User: The target is Copper resistance protein C, from a Gammaproteobacteria bacterium.

Target sequence: MNLTKMIKACSCMLIFSSVMLVQAHTALKESTPGDGITIKVAPSHIDLVFNGPVRLIKLDLKAPDHEMPTSFQVQIDPTSNYRVETPNMHPGKFTVEWAAIGADGHTVTNAFSFTVDPNVTGD

Starting binder: YDVYRRFFEEFARQNDADEDDYDFFIEIAELIRDQNKKGNGKKGKRSEEEIARYILIILKDRRRKKSSS

Structure prediction before any mutation:
Amino acid sequence: MNLTKMIKACSCMLIFSSVMLVQAHTALKESTPGDGITIKVAPSHIDLVFNGPVRLIKLDLKAPDHEMPTSFQVQIDPTSNYRVETPNMHPGKFTVEWAAIGADGHTVTNAFSFTVDPNVTGD
Amino acid sequence: YDVYRRFFEEFARQNDADEDDYDFFIEIAELIRDQNKKGNGKKGKRSEEEIARYILIILKDRRRKKSSS
Repeated sequence: MNLTKMIKACSCMLIFSSVMLVQAHTALKESTPGDGITIKVAPSHIDLVFNGPVRLIKLDLKAPDHEMPTSFQVQIDPTSNYRVETPNMHPGKFTVEWAAIGADGHTVTNAFSFTVDPNVTGD
Repeated sequence: YDVYRRFFEEFARQNDADEDDYDFFIEIAELIRDQNKKGNGKKGKRSEEEIARYILIILKDRRRKKSSS
């Protein structure tokens, strides 16, 4: 690979990095349950905290083989904090898929997962 | 979709909407309708007209931010 091609490739990567920084303005700051954690007790609700006001327009709670209902309902006013009530969750891995419209007017779609395992030993 | 198309077409006549605005409207409409079906029967459910009006509020806000640069 010629030096000139390597320089062009680096420039392209820098441009992509700049685009990724724009997406950082609308992001999920934290969730409860947190992404990738294992918990002993099934939660009664899911909390999402964004880095600023957003309009949350999708929240799906999925088990491996079926989708579960929540209390989520689309709200008109944007907020940075969302709380939805969850049904009884049997032990297993759950995925929360969400979509939000950020302050910049763009739609951000992402997901996180957590595991409910009451038999976790050796905490 | 017929309610959503009617509402968007009225908005488009008054606001010079483009294809990007239409694609955004339809994408969001499908997501919100899907969410509305999942939550039905428990709370005050929104009619399709109410949902369409809500999406137009979002679209207007999106367009304002695009043009305010």

Expert: All structures and binding outcomes here are computed predictions, not assay results.

User: Binder F24 grazes target I101, I32 rests against target I57 and V74, and Q35 hydrogen-bonds to target D60 and the L59 backbone. Do F24L, I32M and Q35M impair binding?

Expert: Yes, predicted binding is impaired, and no reliable pose emerges. Methionine cannot replace Q35's hydrogen bonds, though any of these mutations could be responsible.

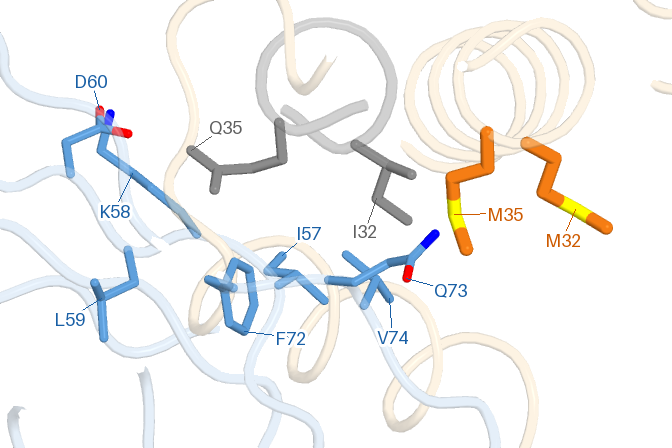
Q35M and I32M overlaid on the starting pose near target D60 and V74, with old side chains gray, new ones orange and target residues blue. Each close-up shows one of several predicted models, with close polar atoms joined by dashes; the text follows the consensus of the predictions, so the two can differ.

User: Binder Q35 also lies against target K58 and F72. With Q35L alone, should we expect improvement?

Expert: No, expect a decline. The binding mode becomes uncertain, suggesting that nonpolar bulk cannot substitute for the amide's hydrogen bonds.

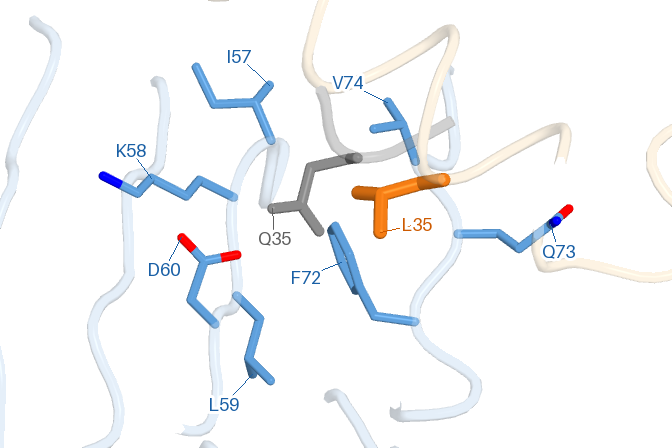
Q35L near target L59, D60 and F72.

User: Binder Y54 covers target V74, Q75 and I76, hydrogen-bonding to Q75's backbone. Q35H with Y54H: good idea or bad?

Expert: Bad idea; predicted binding drops, with no dependable pose. Histidine is polar but may lack glutamine's reach and flexibility, and the Y54H effect cannot be separated out.

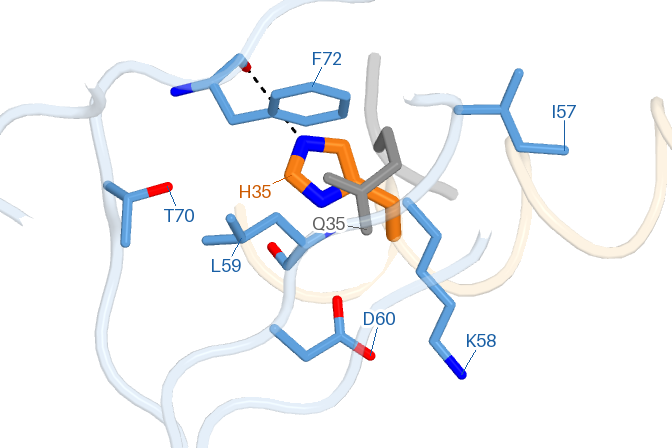
Q35H near target K58, L59 and D60.

User: Binder L31 touches target I57, loop residue R46 hydrogen-bonds to the target's V74 backbone, and K45 has no stable contact. Do L31A, K45E and R46S hurt?

Expert: Yes, modelled binding weakens and the pose is unresolved. The shorter side chains at 31 and 46 may no longer reach their partners.

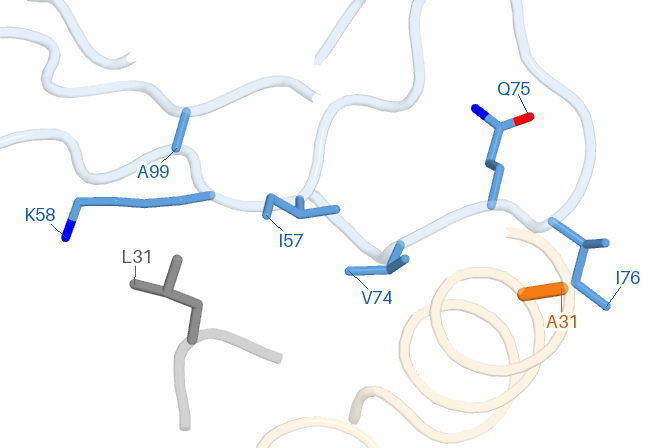
L31A overlaid on the starting pose near target I57.

User: With just R46K at that backbone contact, should we expect a gain?

Expert: No, expect no meaningful change, so the starting design remains the current lead. Lysine only brushes target V74, suggesting the hydrogen bond is dispensable.

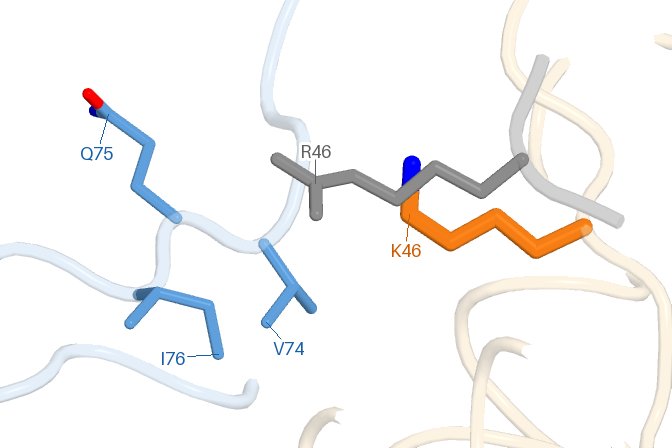
R46K beside target V74.

User: Binder K43 grazes target Q73, Y54 covers target V74 through I76, and K65 meets target A103 and D104. Are K43P, Y54M and K65A a good idea?

Expert: Yes, predicted affinity rises, and this variant becomes the current lead. M54 keeps target V74 and I76 without the hydrogen bond, A65 keeps D104, and P43 makes no lasting contact. Binder I58 shifts from target I101 to I76. Flexible methionine may suit this nonpolar patch, but no mutation earns individual credit.

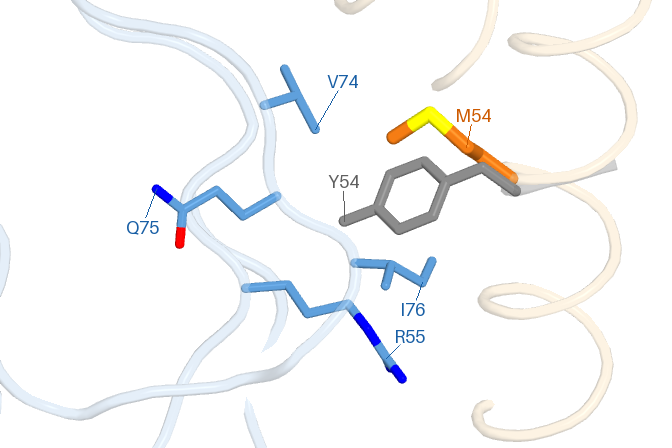
Y54M against target V74 and I76.

User: Binder L31 sits on target I57, while I32 and R46 contact target V74. Do L31W, I32F and R46L impair binding?

Expert: Yes, severely in the prediction, which finds no trustworthy pose. The neighboring large rings may crowd the second helix away from the target.

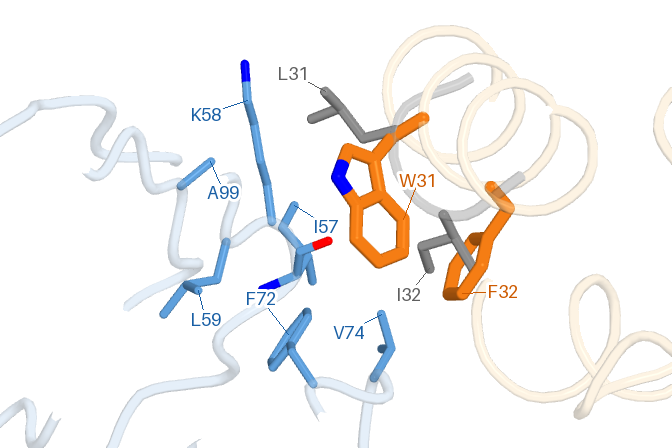
L31W and I32F overlaid on the lead's pose near target I57 and V74.

User: Binder G39 skims target T70, and I58 leans on target R55 and I76. Should G39A and I58F improve things?

Expert: Yes, improvement is expected, and both join the current lead. F58 spans target R55, V74, I76 and I101, while A39 makes no persistent contact. The ring plausibly fills a nonpolar space, though alanine may also steady the helix.

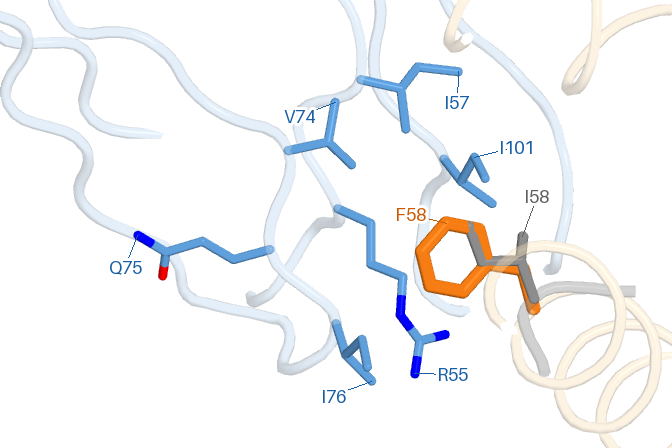
I58F among target R55, V74, I76 and I101.

User: The binder's last residue, S69, has no regular partner. S69Q: good or bad?

Expert: Good; computed affinity rises, and the mutation is kept. Q69 only grazes target D104, which hardly explains the gain.

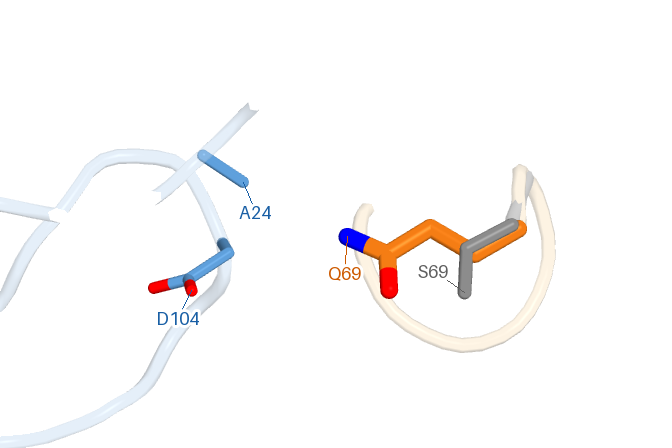
S69Q near target A24 and D104.

User: Binder E27 lightly touches target T107. Does E27D impair binding?

Expert: No, predicted binding is left intact, and the current lead stands. The shorter aspartate loses that touch, which apparently matters little.

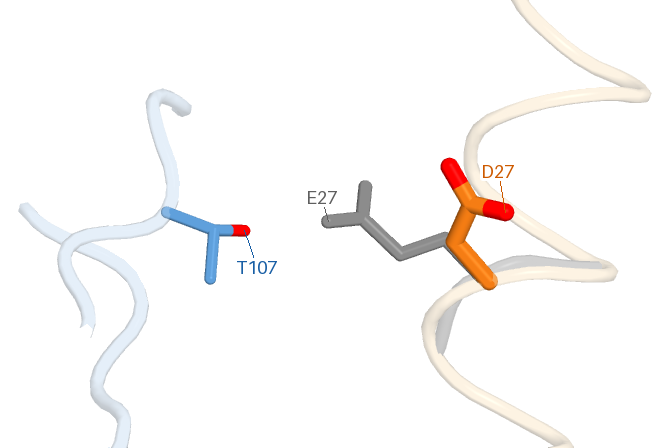
E27D near target T107.

User: Binder Y22 has no stable contact, L31 meets target I57, and I32 meets target V74. Should we expect improvement from Y22R, L31I and I32V?

Expert: Yes, a gain is expected, and all are carried forward. I31 keeps target I57, V32 reaches both I57 and V74, and R22 stays off the interface. Compact branched side chains may fit more snugly, although their share is unknown.

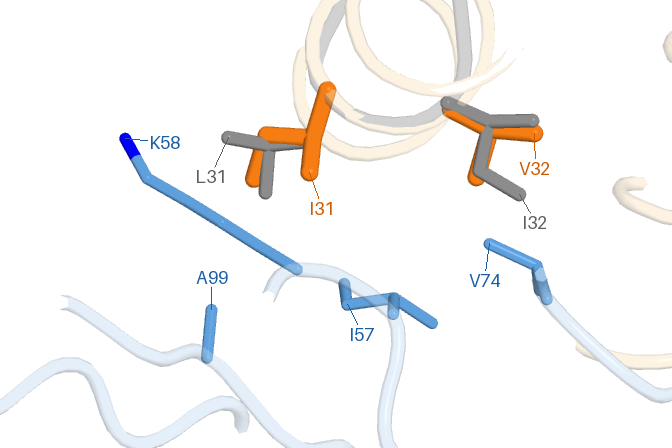
L31I and I32V beside target I57 and V74.

User: Binder Q35 bonds to target L59 and D60, F58 sits among target V74, I76 and I101, and R62 hydrogen-bonds to the target's G105 backbone. Q35Y, F58Y and R62Q: good or bad?

Expert: Bad; predicted binding falls sharply, without a credible pose. Losing Q35 is a likely contributor, given Q35L, but the others could add to it.

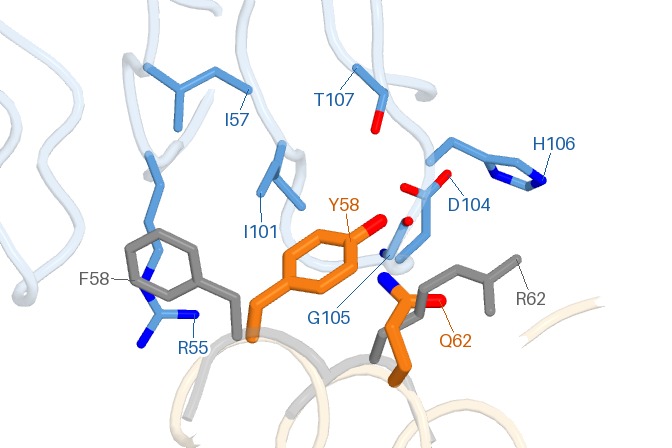
F58Y and R62Q overlaid on the lead's pose near target R55, I101 and G105.

User: Binder I28 touches target I57 and I101, I31 touches target I57, and F58 reaches across to target V74 and I76. Do I28V, I31M and F58Q impair binding?

Expert: Yes, modelled binding is greatly impaired. V28 keeps its partners, M31 adds target A99, and binder K42 bonds to the target's T70 backbone. However, Q58 loses V74 and I76, and binder I57 also leaves I76. Uncovering that nonpolar patch probably costs most.

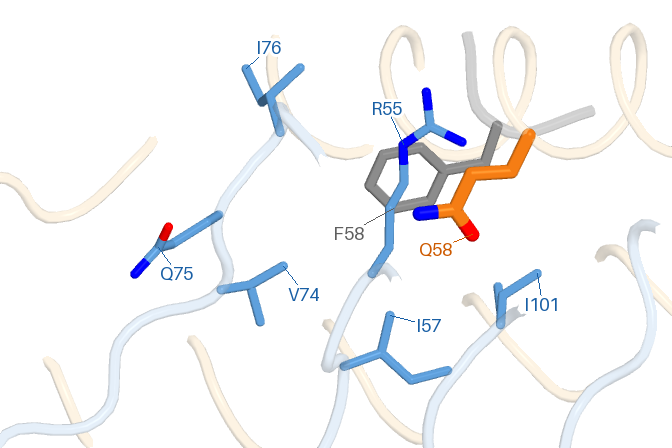
F58Q near target V74, I76 and I101.

User: Binder K38 forms salt bridges with target D60 and E67. If we pair K38R with F58Y, at the ring touching target V74 and I76, should we expect improvement?

Expert: No, expect a decline. R38 preserves the salt bridges, while Y58 trades packing on target V74 and I76 for a hydrogen bond to Q75's backbone. The hydroxyl may pull the ring out of place, though it is not tested alone.

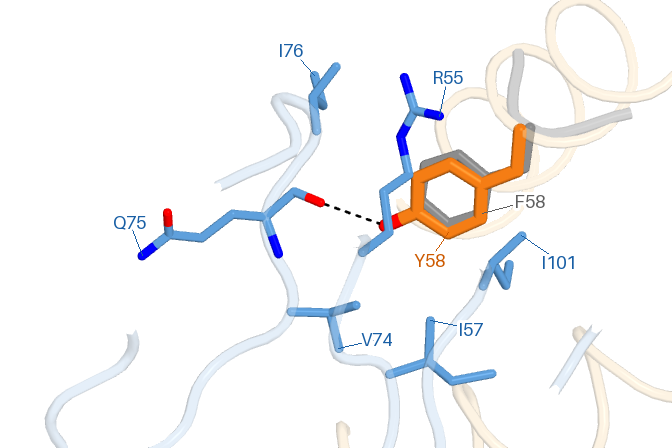
F58Y near target V74, Q75 and I76.

User: Binder F24 now rests on target I101, and I28 on target I57 and I101. F24L with I28E: good or bad?

Expert: Bad; predicted affinity drops steeply. L24 loses its contact, E28 keeps only target I101, and binder F58 slips off target V74. A charge against these isoleucines is probably costly, as may be the smaller side chain at 24.

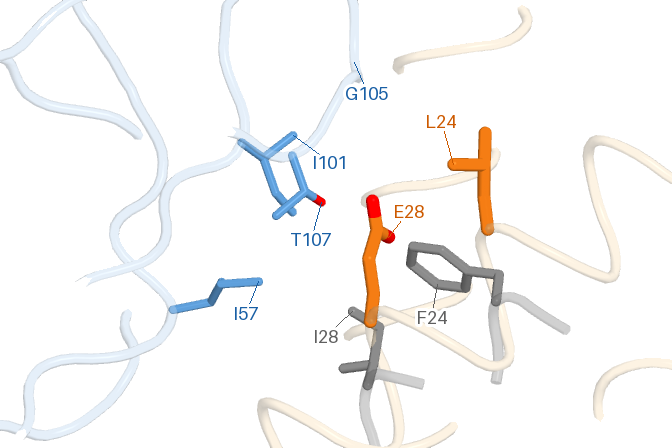
I28E and F24L near target I57 and I101.

User: The binder's own I57 touches target I76, and I28 lies on the target's isoleucines. Do I28Y and I57D impair binding?

Expert: Yes, the predicted loss is large. Y28 adds a hydrogen bond to target T107, but D57 loses contact. Binder F24 leaves target I101, F58 leaves I76, and R62 loses its G105 hydrogen bond. Added bulk or charge may unsettle the surrounding packing.

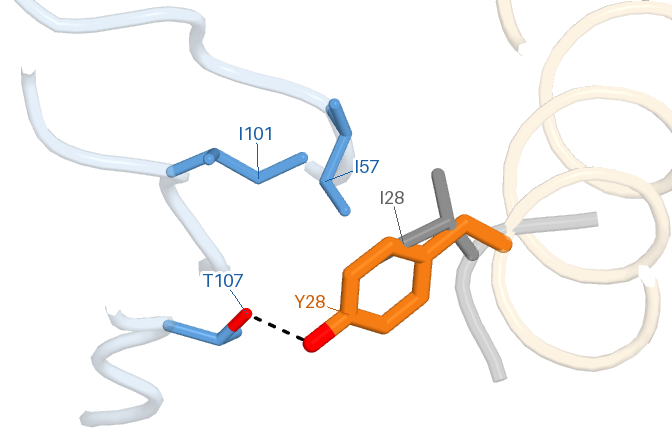
I28Y near target I57, I101 and T107.

User: G44, in the binder's loop, brushes target Q73. Should G44N improve binding?

Expert: No, expect little change, so it is not kept. N44 hydrogen-bonds to target Q73, and binder R46 now touches it too. Such exposed bonds may merely replace bonds to water.

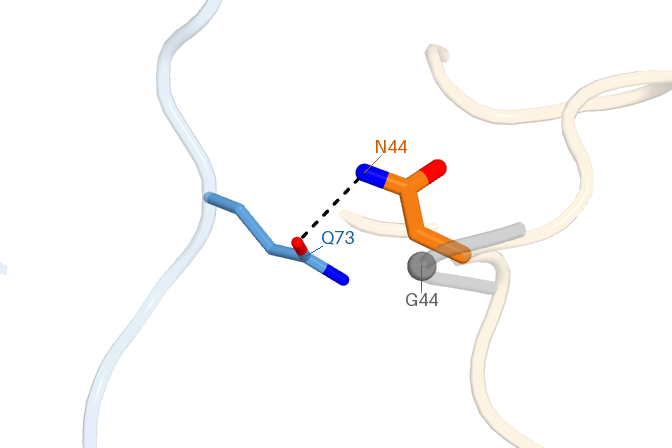
G44N beside target Q73.

User: Binder R46 and R62 bond to the target backbone at V74 and G105, and M54 covers target V74 and I76. R46Y, M54F and R62L: good or bad?

Expert: Bad; computed binding drops greatly. Both hydrogen bonds disappear, and F54 retains only target I76. Since R46K is tolerated, the cause may lie at 54 or 62, or in losing positive charge at 46.

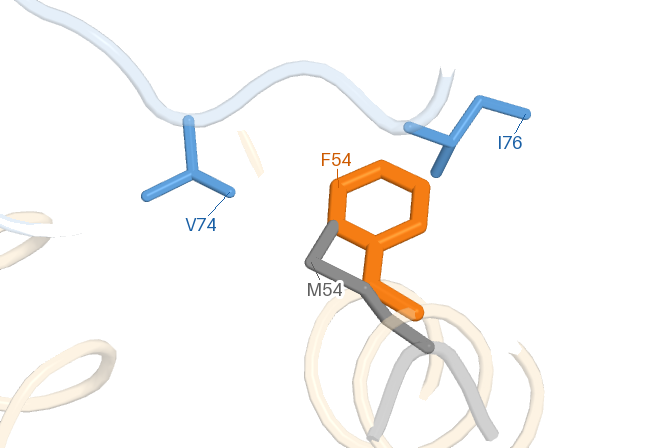
M54F near target V74 and I76.

User: Which design is best overall, and what does this target want?

Expert: The best carries Y22R, L31I, I32V, G39A, K43P, Y54M, I58F, K65A and S69Q. It is predicted to bind far better than the start, with a confidently modelled interface.

Final binder: YDVYRRFFEEFARQNDADEDDRDFFIEIAEIVRDQNKKANGKPGKRSEEEIARMILIFLKDRRRAKSSQ

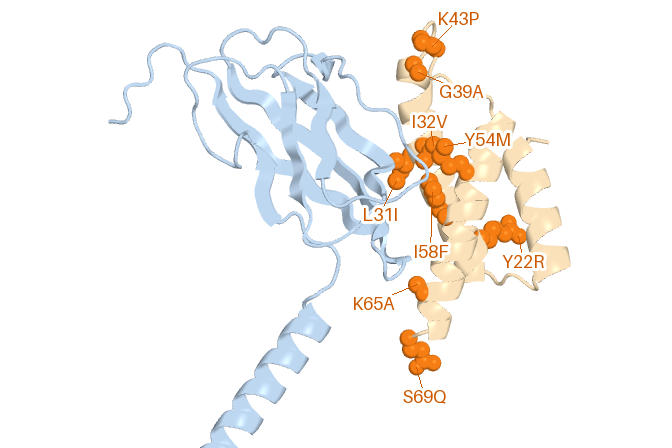
The final complex, with the target pale blue, the binder pale orange and the mutated side chains as orange spheres.

The predictions favor a close nonpolar fit over target I57, V74, I76 and I101. The binder supplies phenylalanine at 24 and 58, methionine at 54, and branched aliphatic side chains at 28, 31, 32 and 57, though support for these comes from combined mutations.

Around that core, they favor glutamine at binder position 35 for target L59 and D60. The best design also retains binder K38 against target D60 and E67, D61 against target R55, and R62 against the G105 backbone, none tested alone. Position 46 accepts arginine or lysine.

The models disfavor replacing Q35, placing large rings at 31 and 32, and putting charged or polar groups at 28, 57 or 58. Extra hydrogen bonds at the rim bring no predicted benefit by themselves.